Biochemist: The target is the bacterial mRNA interferase RelE/StbE: MKKIAYSRDALKTLARMPANTAKLIRSKIEQYAADPASLANNVKALKGMTGVSRLRVGDWRVVFSETGEVISIIKVAPRGNAYD

The starting nanobody, numbered sequentially along its chain, is: QVQLQESGGGLVQAGGSLRLSCAASGSISRIIFMDWDRQAPGKQRELVATIDRRGRTFYADSVKGRFTISRDNAKNTVYLQMNSLKPEDTAVYYCNALVRVTSEWSLTYWGQGTQVTVSS

Predicted complex (target, then binder):
């Protein structure tokens, strides 16, 4: 399982949302880290940002980059942002 | 580096109780939250319980009312009290901690897991 890093911005966003929504988002991030194929339909590479993808979780988008050992959670944004 | 060590797993009959412990050691900086996750054979890892730095707790619906997470800040240890255990609770239980490593980034650390087996 890859290590997961969270940016300060992502953590601030998670702290502001309802607790059950934040837990769902964290749970999906952990699922992706353990088994990326299980969420392949929810992941899309972001145009113009090499090595950066977004994971769809309900009305939220998790912007992340991925190296061989670490998944870096850059931003959590609602749908309708540039990260759709 | 932060190391996490789980303990307290084992075999228990349905309806019984177990208490898991997770001790953090090493270069401990600010811990943002600590979680218990579990993974049963052939299933996805799921978040079971979490506790943040203010002591606020959250639980998966499948364990709410039966499991209690708590912590001892002086010992850098988190506990999971598991009551009214069911065969469906059988899994490897993993502790994880989110620890601030720079002003901009926090990193998860995972323990190696402890087996909980609930027989009917």
């Amino acid at each position: 399982m890859k290590k997961i890093a969270y940016s300060r911005d992502a953590l601030k966003t998670l702290a502001r949302m309802p607790a059950n929504t934040a837990k769902l988002i964290r749970s999906k991030i952990e699922q992706y880290a353990a088994d990326p194929a299980s969420l392949a339909n929810n992941v899309k590479a972001l145009k113009g940002m090499t090595g950066v993808s977004r994971l769809r979780v309900g009305d939220w988008r998790v912007v992340f980059s991925e190296t061989g050992e670490v998944i870096s959670i850059i931003k959590v944004a609602p749908r309708g942002n540039a990260y759709d | 580096q932060v190391q996490l060590q789980e303990s307290g797993g084992g075999l228990v009959q349905a309806g019984g109780s177990l208490r898991l412990s997770c001790a953090a050691s090493g270069s401990i900086s600010r811990i943002i939250f600590m979680d218990w996750d579990r993974q049963a054979p052939g299933k996805q890892r799921e978040l079971v319980a979490t506790i943040d730095r203010r002591g606020r707790t959250f639980y998966a619906d499948s364990v709410k009312g039966r499991f209690t997470i708590s912590r001892d800040n002086a010992k850098n240890t988190v506990y999971l009290q598991m009551n009214s255990l069911k065969p469906e609770d059988t899994a490897v239980y993993y502790c994880n901690a989110l620890v601030r490593v720079t002003s901009e980034w926090s990193l998860t650390y995972w323990g190696q897991g402890t087996q909980v087996t609930v027989s009917s």

Structural biologist: Every structure and outcome here is computed, and none rests on binding measurements.

Biochemist: Would T50Y, Y59F, E104D and S106N together tighten or loosen the grip on the target?

Structural biologist: Loosen it greatly, the predictions say. In CDR2, T50 grazes target R26, whereas Y50 rests against target K23, to which F59 adds a backbone hydrogen bond. In CDR3, D104 and N106 keep their backbone bonds to target R8 and Y6, and N106 adds another bond to Y6 and contact with target L11. These contacts don't explain the loss.

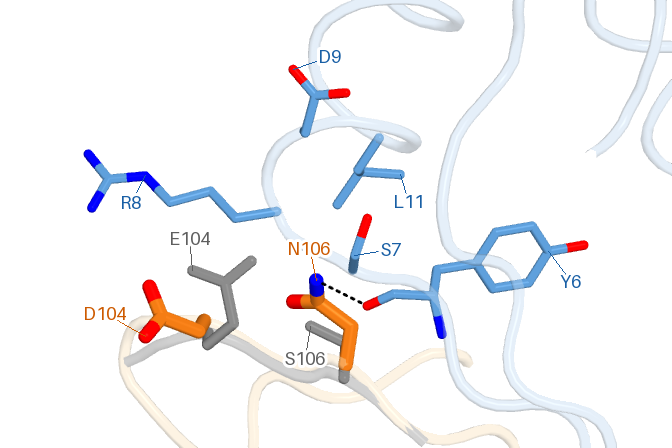
S106N and E104D beside target Y6, R8 and L11, with old side chains gray, new ones orange and target residues blue. Here and below, any dashes link polar atoms that lie close in one sampled model; only those that persist from model to model count as bonds in the text.

Biochemist: If we swap in S106D alone, does the binder hold on any differently?

Structural biologist: Yes, it is predicted to lose hold badly. Serine pairs backbone to backbone with target Y6, but with aspartate no reliable complex emerges. A charge may be hard to accommodate so near the target's Y6 and L11.

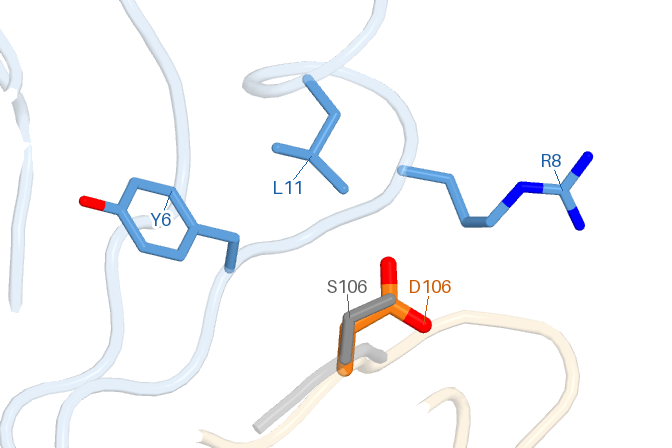
S106D with target Y6, R8 and L11.

Biochemist: Will W105Y let the binder engage the target more strongly?

Structural biologist: No, far less strongly, by prediction. This CDR3 tryptophan lies across target A5, Y6, S7, S72 and I73, while the tyrosine mutant cannot be placed with confidence. A single ring probably covers too little of that strand surface.

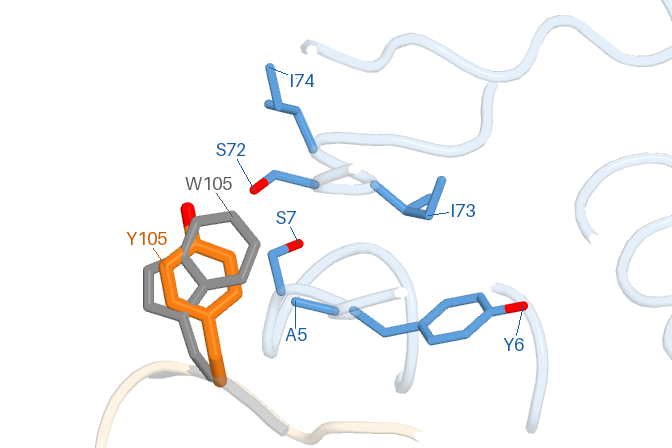
W105Y with target A5, Y6, S7, S72 and I73.

Biochemist: Would F33W, L98Y, S103A and S106K tighten the grip or loosen it?

Structural biologist: The expected grip is much looser. In the parent sequence, F33 in CDR1 leans on target R26, while in CDR3, L98 meets target Y6 and L11, S103 brushes target R8, and S106 bonds to Y6. The mutant has no dependable binding position, and no single substitution can be blamed.

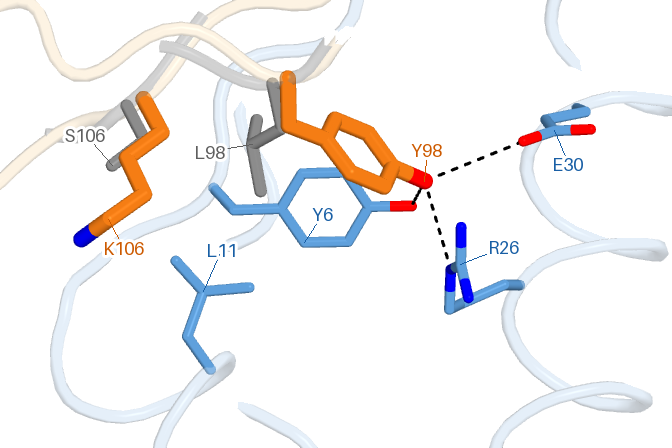
S106K and L98Y with target Y6, L11, R26 and E30.

Biochemist: Does swapping in T57I change the hold?

Structural biologist: Yes, it is predicted to hold on better, and this becomes the parent sequence. Neither threonine nor isoleucine at this CDR2 position touches the target consistently, so the contacts offer no explanation.

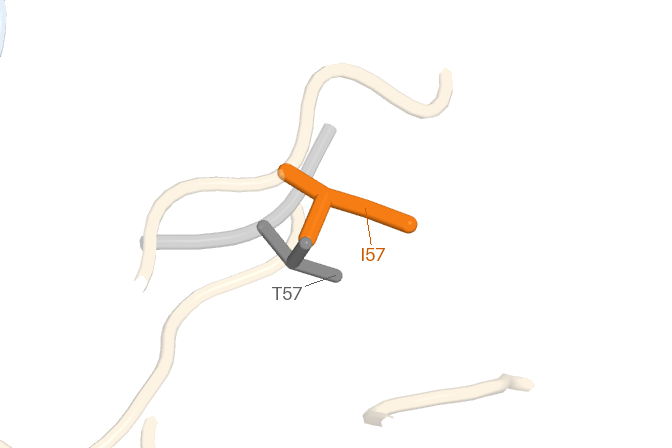
T57I, with no target residue close enough to draw.

Biochemist: Will L107P make it engage more strongly?

Structural biologist: No, modelled binding is far weaker. The CDR3 leucine sits against target K3 and A5; proline only skims target I4 and A5, although binder T50 gains a hydrogen bond to target R26. Both neighbours of position 107 pair with the target's backbone, so proline may distort that stretch as well as losing packing.

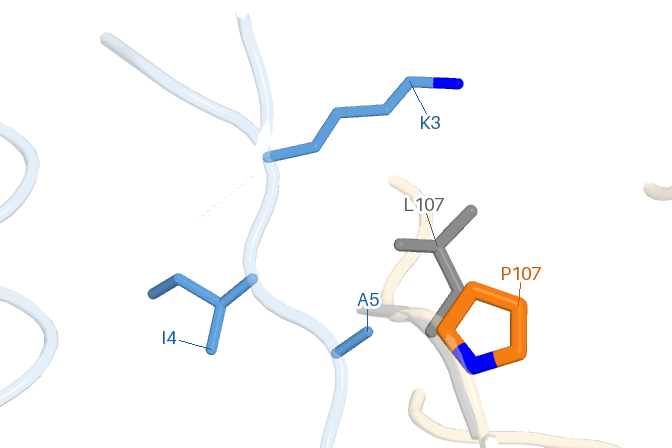
L107P with target K3, I4 and A5.

Biochemist: Would T50Q tighten or loosen the grip?

Structural biologist: Neither, on the predictions, so T50 stays. In the current parent sequence threonine rests on target K23, while glutamine only grazes target R26. Binder Q44 gains a hydrogen bond to target Q31, which may offset the loss.

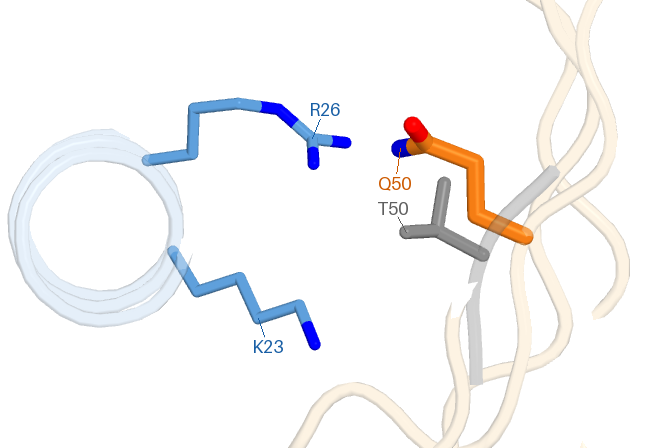
T50Q with target K23 and R26.

Biochemist: With W105I swapped in, is the hold any different?

Structural biologist: Yes, the computed hold is much weaker. Isoleucine hardly reaches target A5 and Y6 and gives up S7 and S72, and a new bond from binder T50 to target R26 doesn't compensate. Being hydrophobic is apparently insufficient without tryptophan's broad, flat face.

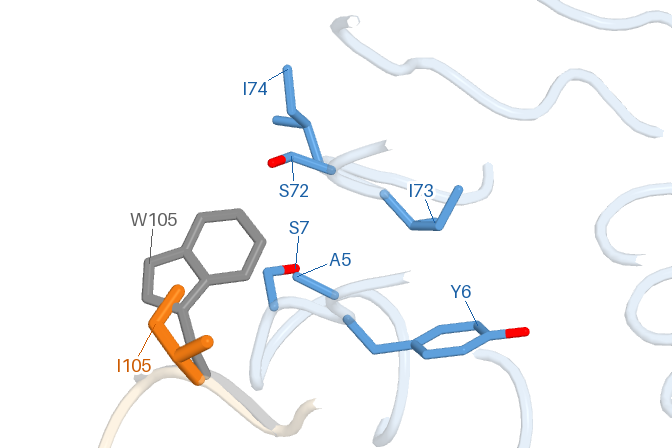
W105I with target A5, Y6, S7 and S72.

Biochemist: Will T50E, W105M, L107S and T108F strengthen engagement?

Structural biologist: No, predicted engagement falls sharply, leaving no credible complex. The parent sequence uses these positions to contact target K23 and the strand from K3 to S7, where binder T108 hydrogen-bonds to I4. Losing tryptophan could suffice, given the single substitutions at 105, but the others may contribute.

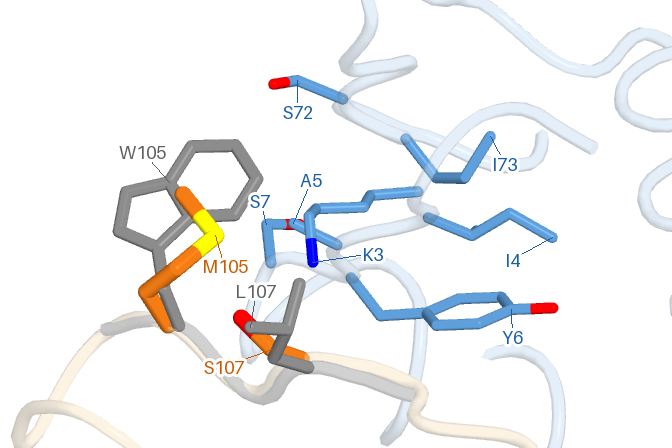
W105M and L107S with target K3, A5, Y6 and S7.

Biochemist: Is the grip tighter or looser with R100L?

Structural biologist: Likely neither; the prediction hardly moves, and R100 stays. Neither side chain at this CDR3 position makes lasting contact with the target, which fits the indifference to charge.

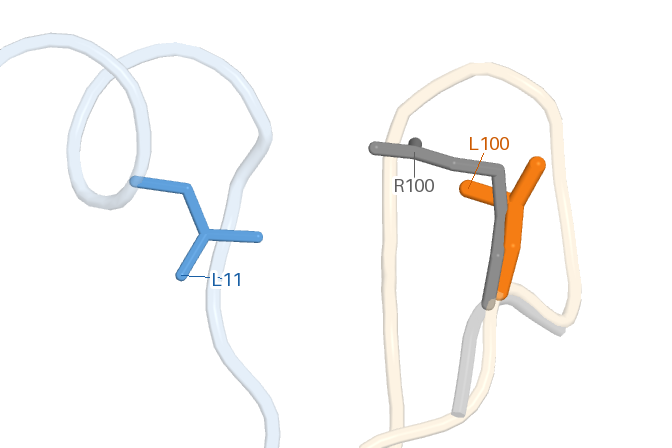
R100L with target L11.

Biochemist: If we swap in F33D, D35Q, T50K and W105Y, does the hold change?

Structural biologist: Yes, it is expected to weaken greatly. D33 forms a salt bridge with target R26, but D35Q in CDR1 trades bridges to target K23 and R26 for a hydrogen bond to target E30. K50 puts a positive charge near R26, and Y105 only brushes target A5, Y6 and S7. Poorer charge matching and lost packing could both matter.

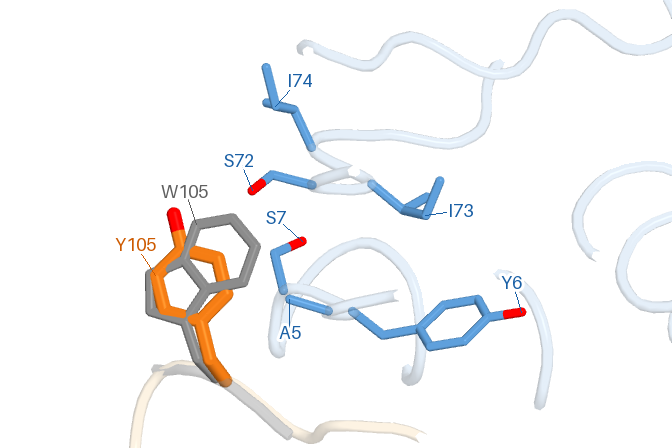
W105Y with target A5, Y6, S7 and S72.

Biochemist: Will F33W on its own let the binder engage more strongly?

Structural biologist: Yes, more strongly in the predictions, and it joins the parent sequence. Phenylalanine rests only on target R26, whereas tryptophan also reaches Y6 and L11, plausibly burying more hydrophobic surface between the target's strand and helices. Binder T50 gains a hydrogen bond to R26 and Y59 a backbone bond to target K23, while binder L47 loses contact with K23.

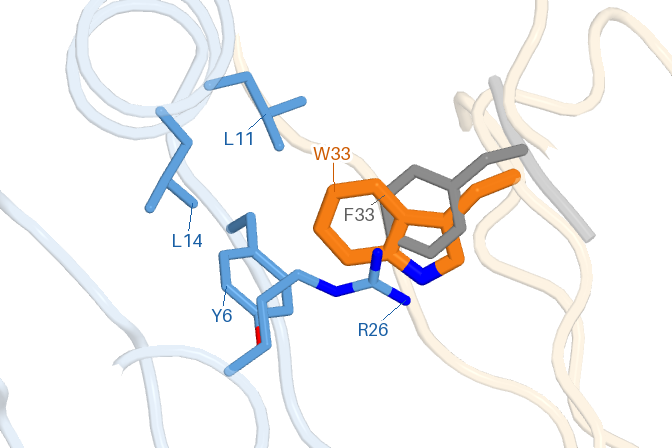
F33W with target Y6, L11, L14 and R26.

Biochemist: Would E104D alone tighten or loosen the grip?

Structural biologist: Neither, as modelled, so the parent sequence stands. Aspartate keeps the backbone bond to target R8 and adds a salt bridge with it. An exposed charge pair may gain little over contact with water.

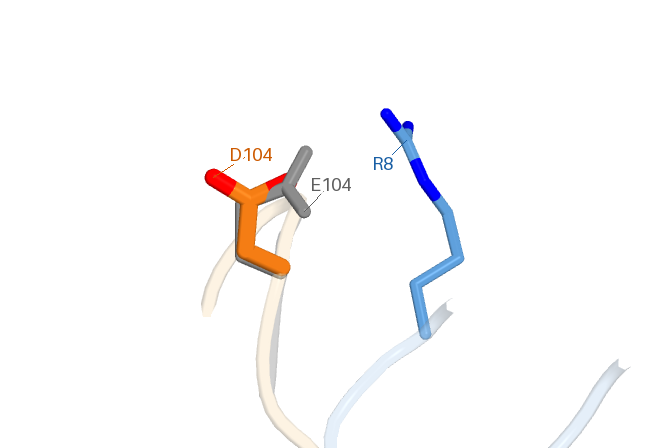
E104D with target R8.

Biochemist: Does a mutant with I32F, F58D, S103G and S106P hold on differently?

Structural biologist: Yes, it loses some hold, by prediction. F32 in CDR1 and P106 settle against target L11, with P106 still bonded to Y6. D58 in CDR2 exchanges packing on target A19 for N20 and forms a salt bridge with target K23. However, G103 drifts from target R8, and backbone bonds from binder E104 to R8 and Y59 to K23 disappear, which may outweigh the gains.

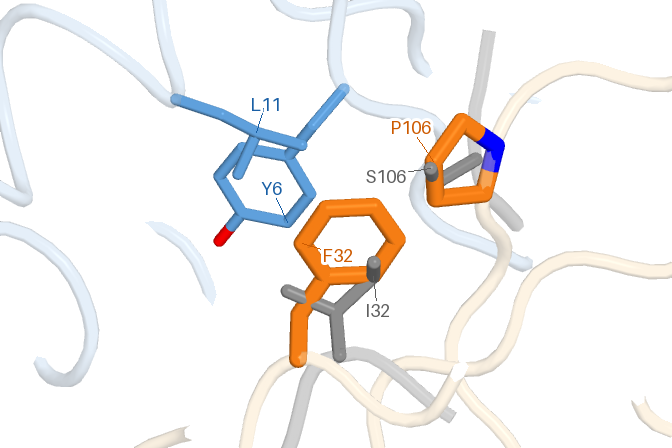
S106P and I32F with target Y6 and L11.

Biochemist: Will W105L give stronger engagement?

Structural biologist: No, the computed engagement is weaker. Leucine retains only target A5 from a patch that includes Y6, S7 and S72 to I74, and a new salt bridge from binder E104 to target R8 doesn't rescue it. Again, coverage seems to matter.

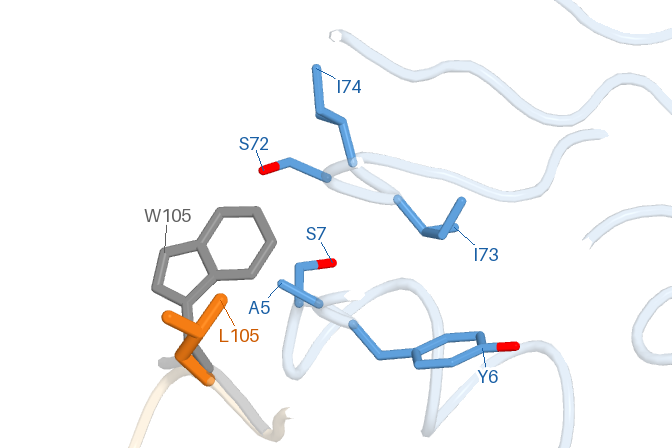
W105L with target A5, Y6, S7, S72, I73 and I74.

Biochemist: Would F58A, S103R, E104D and T108L tighten or loosen the grip?

Structural biologist: Tighten it, the predictions say, and all are carried into the parent sequence. A58 still meets target A19 and K23, R103 merely brushes target R8, and D104 keeps its backbone bond to R8. L108 gives up threonine's side-chain hydrogen bond to target I4, but keeps the backbone pairing and packing and reaches target E30.

Elsewhere, binder W33 extends to target L14 and binder R56 bonds to the backbone of target A15, though binder contacts from R45, Y59 and L107 are trimmed. Broader packing may help, but no substitution can claim the credit; E104D alone makes little difference.

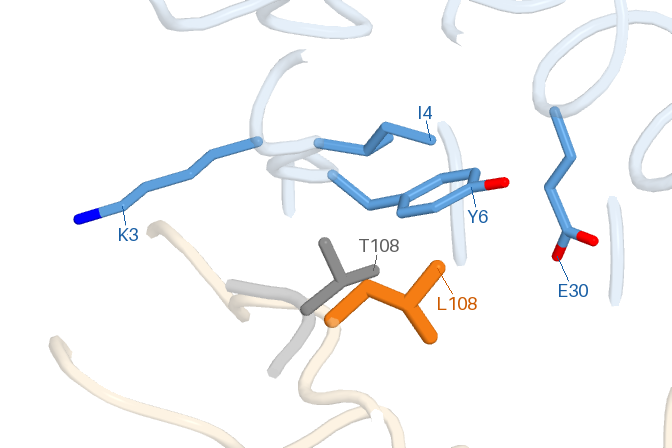
T108L with target K3, I4, Y6 and E30.

Biochemist: If we swap in Y59R, L98S, W105K and L107G, is the hold different?

Structural biologist: Yes, it is predicted to lose hold severely, with no convincing complex. Y59 only grazes target K23, but L98, W105 and L107 cover the patch around target A5, Y6 and L11. Polar or absent side chains probably cannot replace that packing.

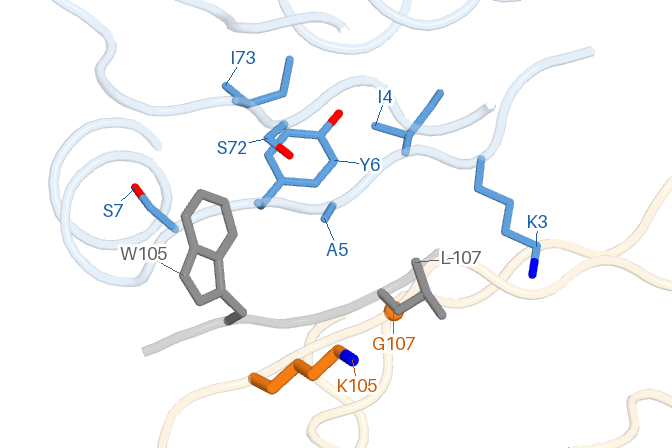
W105K and L107G laid onto the parent sequence's pose, with target A5, Y6, S7 and S72.

Biochemist: Will R30G, I32T, W33I and D104L let it engage more strongly?

Structural biologist: No, far less strongly in the model. Binder position 30 makes no stable contact either way, and L104 keeps the backbone bond to target R8. But I33 retains only target R26, losing Y6, L11 and L14, while binder T32 and L98 slip from L11. The hydrophobic cluster appears to come apart.

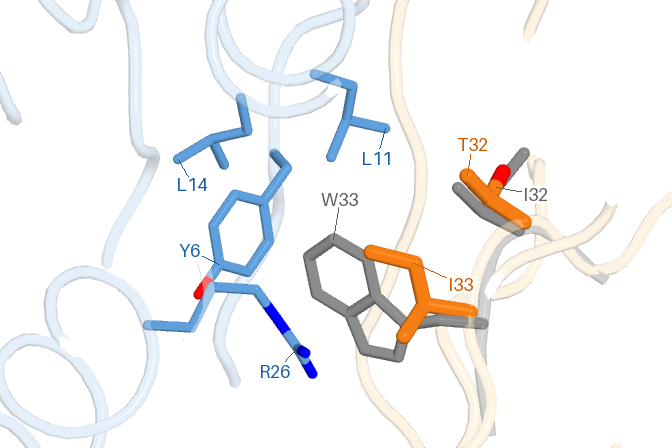
W33I and I32T with target Y6, L11, L14 and R26.

Biochemist: Would W33L, R103Y, L107Q and L108F tighten or loosen the grip?

Structural biologist: Loosen it considerably, by prediction. Y103 stacks against and hydrogen-bonds to target R8, and F108 adds target M1 to its contacts with I4 and E30. Yet Q107 only skims target K3 to A5, L33 keeps just target R26, and binder I32 loses target L11. Shrinking position 33 is a plausible cause, though it isn't isolated.

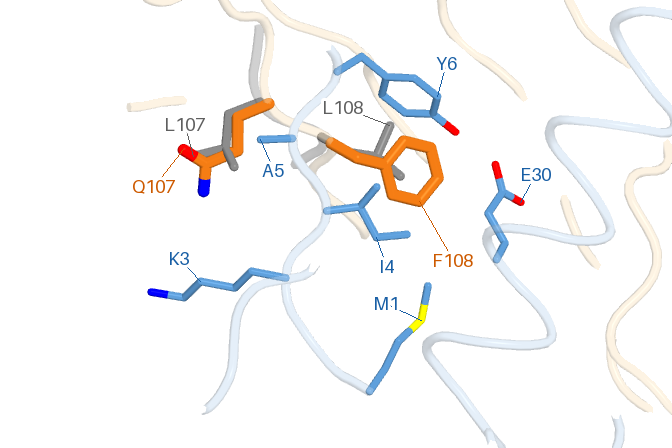
L108F and L107Q with target M1, K3, I4, A5 and E30.

Biochemist: Which design comes out best overall?

Structural biologist: The one carrying F33W, T57I, F58A, S103R, E104D and T108L, predicted to bind far better than the start and with a confidently modelled interface: QVQLQESGGGLVQAGGSLRLSCAASGSISRIIWMDWDRQAPGKQRELVATIDRRGRIAYADSVKGRFTISRDNAKNTVYLQMNSLKPEDTAVYYCNALVRVTRDWSLLYWGQGTQVTVSS

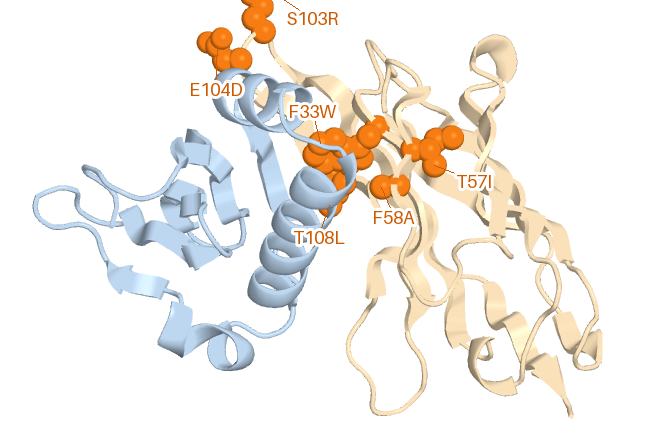
The final complex, with the target pale blue, the binder pale orange and side chains that differ from the start as orange spheres.

Biochemist: What does this target want from a binder?

Structural biologist: The predictions favor a CDR3 that runs along the target's first strand, with backbone bonds from binder positions 104, 106 and 108 to target R8, Y6 and I4. Between them, they favor tryptophan at 105, spread over target A5 to S7, S72 and I73, and leucine at 107 against A5. Another tryptophan, at 33, spans target Y6, L11, L14 and R26, with hydrophobic binder I32 and L98 also meeting L11.

Around that core, the best design keeps acidic D35 and polar T50 facing target R26, and has leucine at 108 against target I4 and E30. Isoleucine at 57 is favored for reasons the contacts don't reveal.

The predictions disfavor smaller side chains at 105 or 33, aspartate at 106 and proline at 107. Extra salt bridges or hydrogen bonds are not expected to make up for lost tryptophan packing.